# Substitutions in a minibinder against adrenodoxin-like protein 1

The target was mitochondrial adrenodoxin-like protein 1.

Target sequence: MARAALQRGKVHFITSEGEKIDVKATEGDTMLDLAQRYDIDLECACEGSLACSTCHVICEPDYYDKMEEPSDEENDMLDLAFGLTETSRLGCQIEMSEELDGLTVRIPSATRNLRVDGSKPTHH

Starting binder sequence: PSERERALLRLVYGGPEEWSSPRALRMLARARRLYAKNGGRFDLSDPHVVRFAEHARRFLRRLAQ

Modelled complex:
């Protein structure tokens, strides 16, 4: 099991400013993991704990339809997001897989900074 | 038509008044995309379609309560 045996797929981020950033992902990386690794400005006030909706991303429909249906917990939190679309997900819940190679996610230009417990988001 | 197929068809032909929640609208849109992609039918041999159908059945049962 050499390190080079890990599959690397491509993910494309479109930032809130419209910049396209192409990154490489291994199976199991979340979109939040990738954003943090590549210093892409994606908020996540709850650090992936499903206690906020700040990591809201918008997926291409063809790729969205390959994903598992979001859990009840994700759907409940996602419904609080600003600017929801028909292909919205929480970026901390999308795990990279071979089937999602080439996925584009778009970071919305405005998000609602709300944690369930009322804590202020940590974002620069 | 199967229980799975009936659940998906209810999403395709449902009205916005019954299904106004953001989650319902996402499920409705997904059902309509899958339906259109396969020529006005659901491809029940596709595991993504089958898994989505089970979620749709669960969701619709909850709404009926």
């Amino acid at each position: 099991m050499a390190r080079a045996a890990l599959q690397r797929g491509k993910v494309h981020f479109i930032t809130s400013e419209g910049e396209k950033i192409d990154v490489k992902a291994t199976e199991g990386d979340t979109m939040l993991d990738l954003a943090q690794r590549y210093d892409i400005d994606l908020e996540c006030a709850c650090e992936g704990s499903l206690a906020c909706s700040t990591c809201h991303v918008i997926c291409e429909p063809d790729y969205y339809d390959k994903m598992e249906e979001p859990s009840d917990e994700e759907n409940d939190m996602l419904d609080l997001a600003f600017g929801l679309t028909e292909t919205s997900r929480l970026g901390c819940q999308i795990e990279m897989s071979e089937e999602l190679d080439g996925l584009t996610v778009r970071i919305p230009s405005a998000t609602r900074n709300l944690r369930v417990d009322g804590s202020k988001p940590t974002h620069h | 038509p199967s229980e799975r197929e009936r659940a998906l068809l209810r999403l395709v032909y449902g009205g916005p008044e019954e299904w106004s929640s953001p989650r319902a609208l996402r499920m409705l849109a997904r059902a309509r995309r899958l339906y259109a992609k396969n020529g006005g039918r659901f491809d029940l041999s596709d595991p993504h379609v089958v898994r989505f159908a089970e979620h749709a059945r669960r969701f619709l049962r909850r709404l009926a309560q």

All structures and outcomes reported here were predicted by computation and have not been verified by experiment.

## Trial 1: K37F

The starting binder served as the first template, the best design so far. K37F replaced Lys37 on its helix 2, which had no steady target contact. Predicted affinity decreased sharply, and the variant could not be placed reliably on the target. Lost positive charge may have mattered, but the contacts offered no explanation.

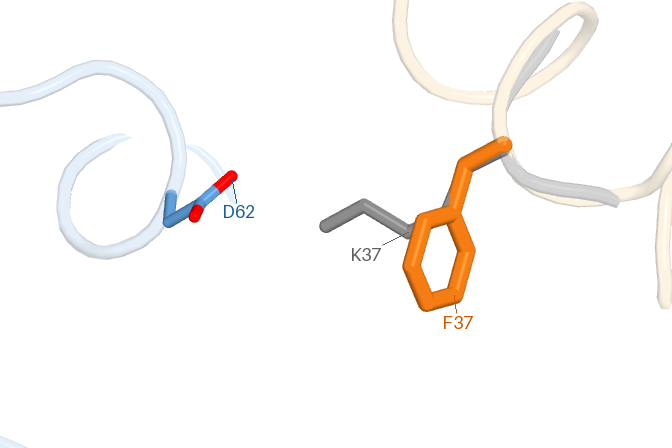
K37F overlaid on the template's pose near target Asp62, with the old side chain gray, the new one orange and target residues blue. Here and below, any dashes link polar atoms that lie close in one sampled model; only those that persist from model to model count as bonds in the text.

## Trial 2: F52R

F52R put arginine in place of Phe52, which packed against target Glu69 from binder helix 3. The variant was a far poorer predicted binder, with no dependable binding mode. Despite its complementary charge, arginine was perhaps too long and flexible for this site.

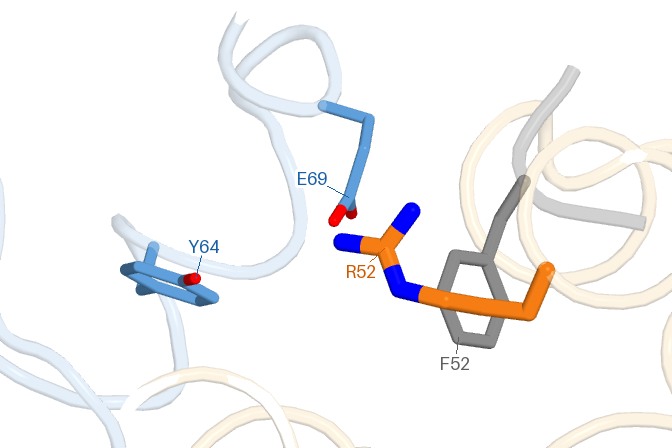
F52R overlaid on the template's pose, with target Tyr64 and Glu69.

## Trial 3: R33M

Binder Arg33, on helix 2, lay against target Pro61 and formed a salt bridge with Asp65. R33M was predicted to be very harmful, and left the binder's placement uncertain. Methionine is long but uncharged, which suggested that the salt bridge mattered.

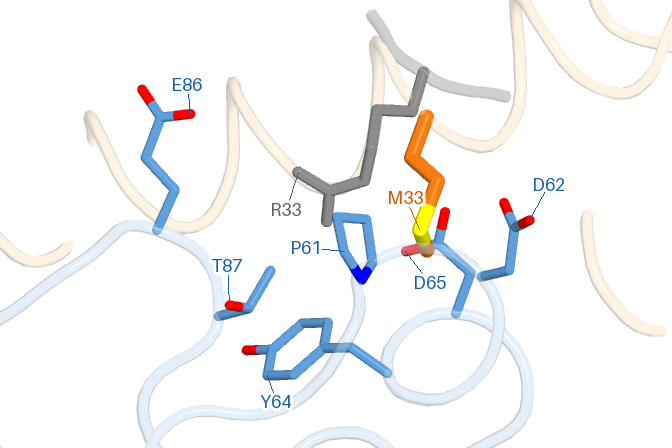
R33M overlaid on the template's pose, with target residues including Pro61 and Asp65.

## Trial 4: R23L

R23L replaced a helix 2 arginine that paired with target Asp72 and packed against Asn75. The variant underperformed badly in silico, and no reliable complex emerged. The likely cause was that leucine cannot form a salt bridge.

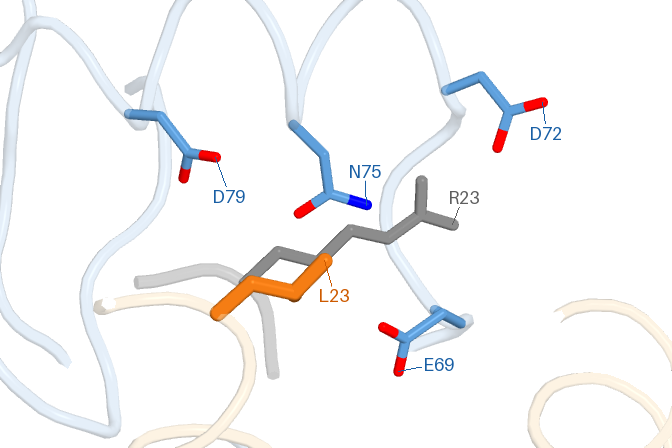
R23L overlaid on the template's pose, with target Glu69, Asp72, Asn75 and Asp79.

## Trial 5: H55S

H55S shortened binder His55, which rested against target Glu69 from helix 3. Predicted affinity increased, and the variant became the template. Ser55 still touched Glu69, so a smaller polar side chain may simply have fitted better there.

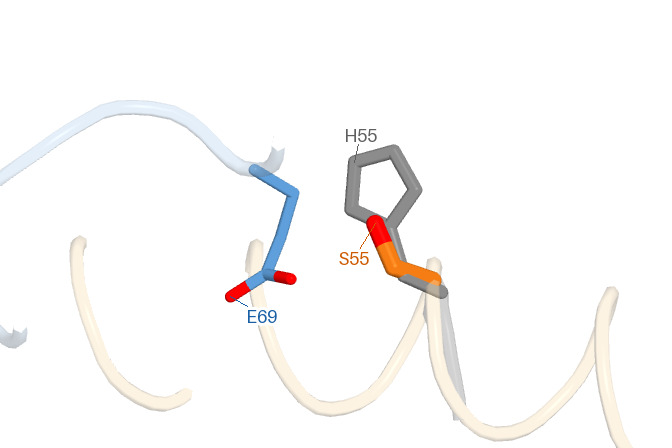
H55S beside target Glu69.

## Trial 6: R23Y

R23Y placed tyrosine at binder Arg23, the partner of target Asp72 and Asn75. This design was far inferior by the score. Tyr23 retained the packing against Asn75 but not the salt bridge, while binder Leu34 gained contact with target Asp65. As with leucine, the missing charge was the probable cause.

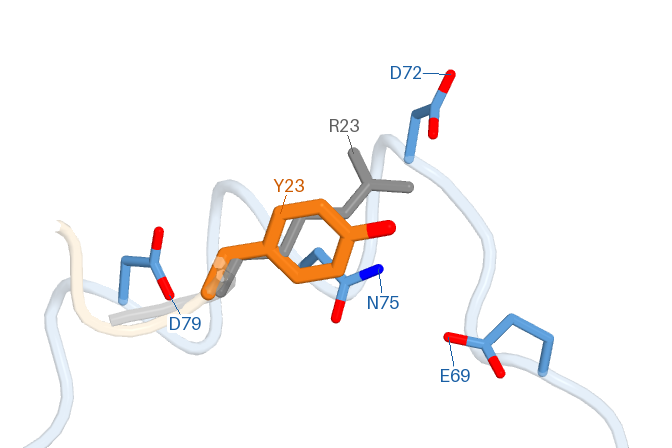
R23Y with target Glu69, Asp72, Asn75 and Asp79.

## Trial 7: R30V

Binder Arg30, on helix 2, packed against target Tyr64 and Asp65, hydrogen-bonded to the backbone of Asp65 and Met67, and formed salt bridges with Asp65 and Glu69. With R30V, predicted affinity decreased steeply. The binding mode became uncertain, presumably because short, nonpolar valine could supply none of these polar links.

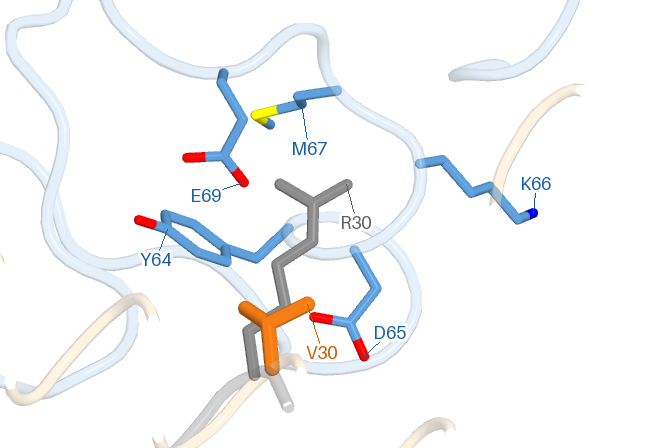
R30V with target residues including Tyr64, Asp65, Met67 and Glu69.

## Trial 8: F52H

F52H exchanged the phenyl ring that lay against target Glu69 for an imidazole. The result was a better predicted binder and became the template. His52 kept the packing and added a hydrogen bond to Glu69, suggesting that a compact polar ring suited this carboxylate. Hydrogen bonds also appeared from binder Ser55 to target Glu69 and from the binder's Arg23 backbone to target Asp79. Binder Arg51 took over from His48 in bonding to the backbone of target Lys66.

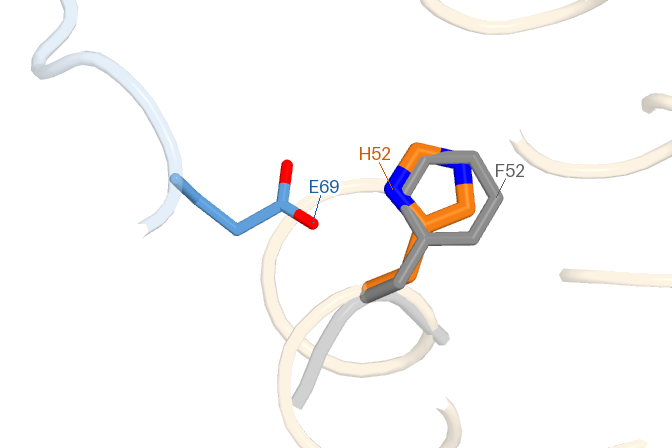
F52H beside target Glu69.

## Trial 9: Y35R

Y35R changed binder Tyr35, a helix 2 residue without lasting target contact. The variant outperformed the template in silico and replaced it. Arg35 made no steady contact either, so any explanation was indirect, such as longer-range attraction to the acidic target surface.

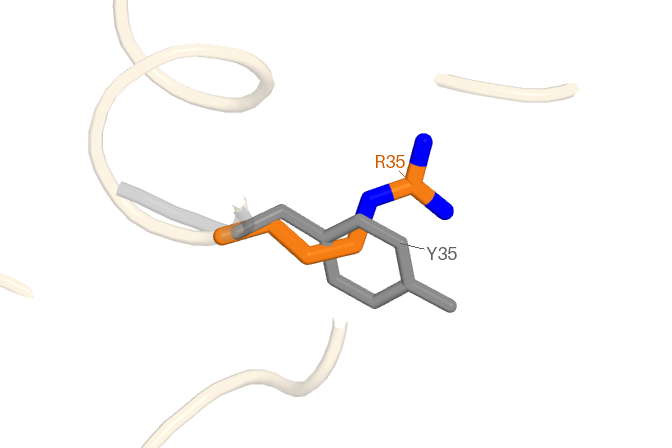
Y35R, with no target residue close enough to be drawn.

## Trial 10: H52F

H52F restored phenylalanine where binder His52 packed against and hydrogen-bonded to target Glu69. The reversal was predicted to be harmful. Phe52 only grazed Glu69, and binder Ser55 lost its hydrogen bond to that residue. New contacts from binder Met27 to target Glu69, and from Arg30 and Leu34 to target Asp65, apparently did not make up for the lost bonds.

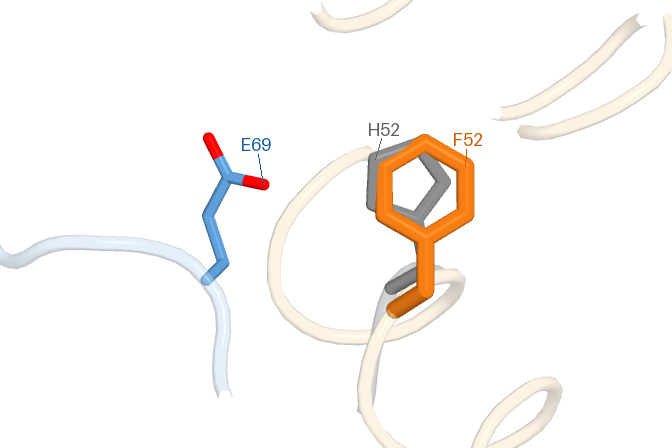
H52F beside target Glu69.

## Trial 11: R26Y

R26Y replaced binder Arg26 on helix 2, which hydrogen-bonded to target Asn75, packed against Leu78 and Glu86, and formed a salt bridge with Asp79. A large decrease in predicted affinity followed, and the complex could not be modelled with confidence. A rigid, neutral ring probably could not reproduce arginine's combination of reach and charge.

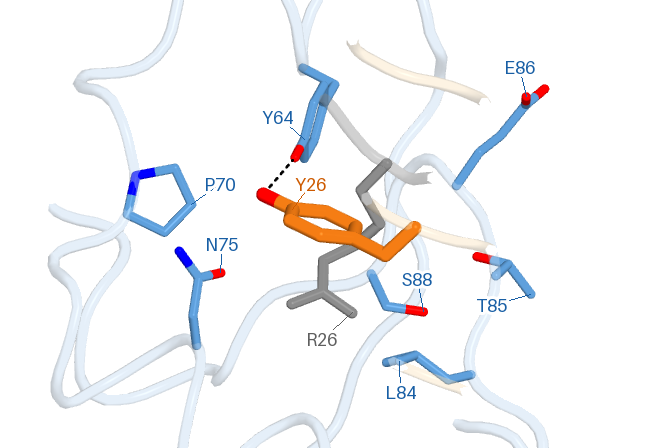
R26Y with target residues including Asn75, Leu84 and Glu86.

## Trial 12: S55H

S55H returned histidine to the position where binder Ser55 touched and hydrogen-bonded to target Glu69. The variant was inferior by the score. His55 kept both interactions, but other contacts shifted. Binder Arg23 and Arg58 lost their salt bridges to target Asp72, and Arg23 paired with target Asp76 and Asp79 instead, giving up its backbone hydrogen bond. The larger side chain may have altered how the helices were seated.

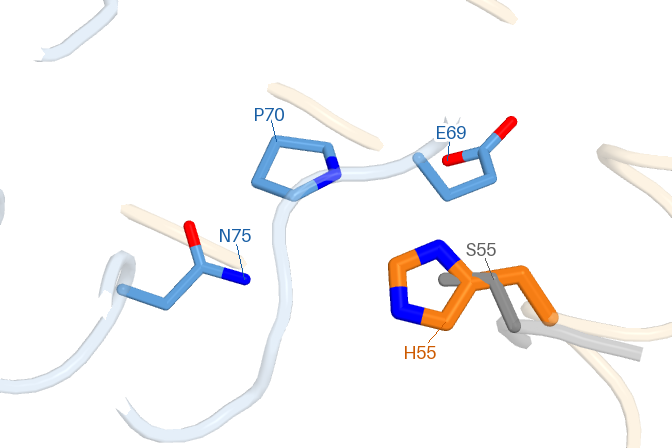
S55H with target Glu69, Pro70 and Asn75.

## Trial 13: E18L

E18L replaced Glu18, in a binder loop with no steady target contact at that position. The substitution was predicted to be helpful and was carried into the template. Leu18 likewise formed no persistent contact that could explain the gain. Removing a negative charge may have eased repulsion from the acidic target.

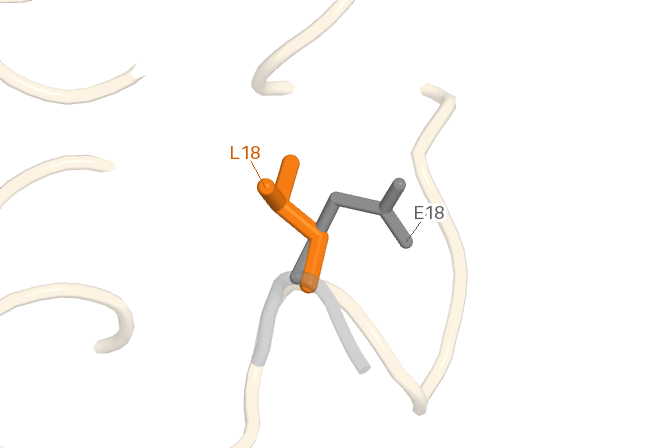
E18L, with no target residue close enough to be drawn.

## Trial 14: R51P

Binder Arg51, on helix 3, hydrogen-bonded to the backbone of target Lys66 and both packed and paired with Glu68. R51P produced a much poorer predicted binder. Pro51 only brushed target Glu69. Binder Ser55 lost its hydrogen bond to Glu69, and binder His48 traded its bond to target Glu99 for one to the Met67 backbone. Proline, which lacks a backbone amide hydrogen, may have distorted the helix.

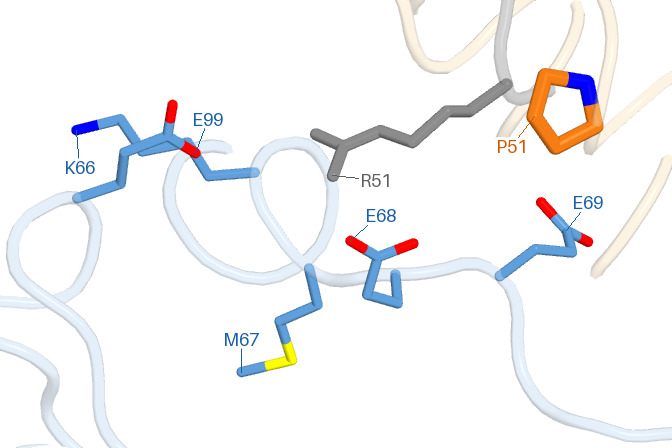
R51P with target residues including Lys66, Glu68, Glu69 and Glu99.

## Trial 15: R26H

R26H put histidine at binder Arg26, which contacted target Asn75, Leu78, Asp79 and Glu86. In silico, the variant underperformed by a wide margin and had no well-defined placement. Histidine is shorter and mostly neutral, so, like tyrosine, it probably could not replace the bridge to Asp79.

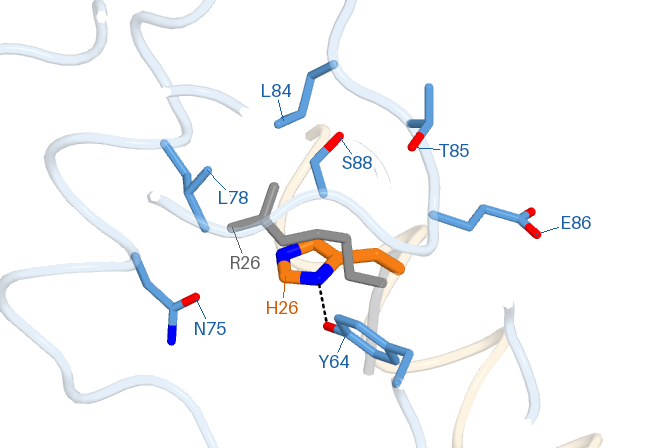
R26H with target residues including Asn75, Leu78 and Glu86.

## Trial 16: R51A

R51A trimmed away the binder side chain that engaged target Lys66 and Glu68. It was predicted to be harmless but no improvement, and the template was retained. Ala51 made only marginal contact with target Glu69, while binder Arg30 gained a hydrogen bond to the backbone of target Tyr64. Arg51's contacts thus seemed dispensable, pointing to backbone disruption as the problem with proline.

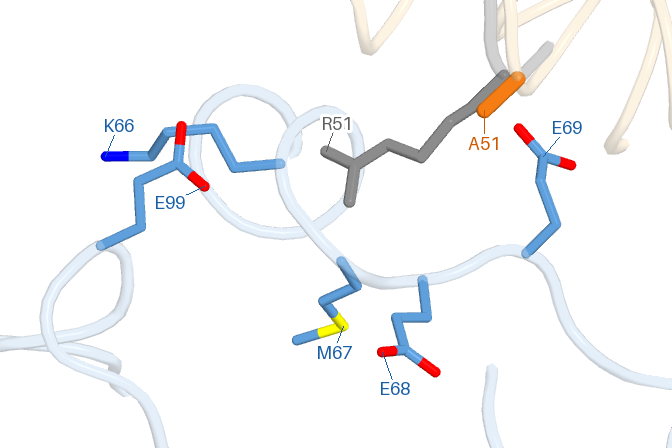
R51A with target residues including Lys66, Glu68 and Glu69.

## E18L+Y35R+F52H+H55S

The best design carried E18L+Y35R+F52H+H55S and was a far better predicted binder than the starting sequence.

Final sequence: PSERERALLRLVYGGPELWSSPRALRMLARARRLRAKNGGRFDLSDPHVVRHAESARRFLRRLAQ

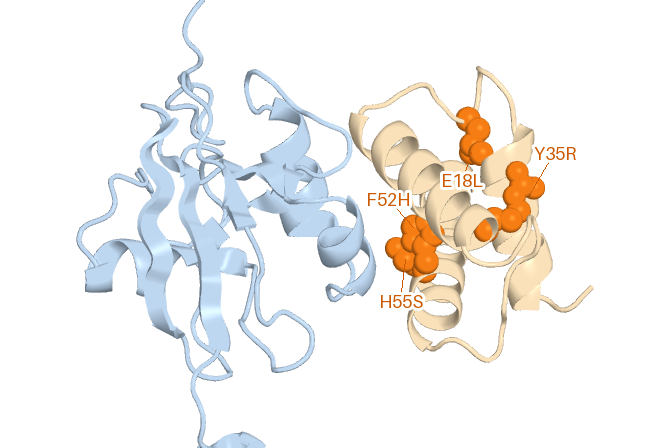
The final complex, with the target pale blue, the binder pale orange and the side chains of E18L+Y35R+F52H+H55S as orange spheres.

The predictions favored a binder that met this acidic surface with arginines along helix 2: Arg23 for target Asp72, Arg26 for Asp79 and Asn75, Arg30 for Glu69 and nearby backbone, and Arg33 for Asp65. Every neutral replacement tried at these positions was predicted to be very harmful.

On helix 3, they favored compact hydrogen-bonding partners for target Glu69, with histidine at position 52 and serine at 55. Binder Arg58 and Arg62 also paired with target aspartates but were not varied, and position 51 tolerated alanine. Outside the direct contacts, the predictions were consistent with a preference for more positive net charge. They argued against phenylalanine at 37, proline at 51 and arginine at 52, where a complementary charge alone was not enough.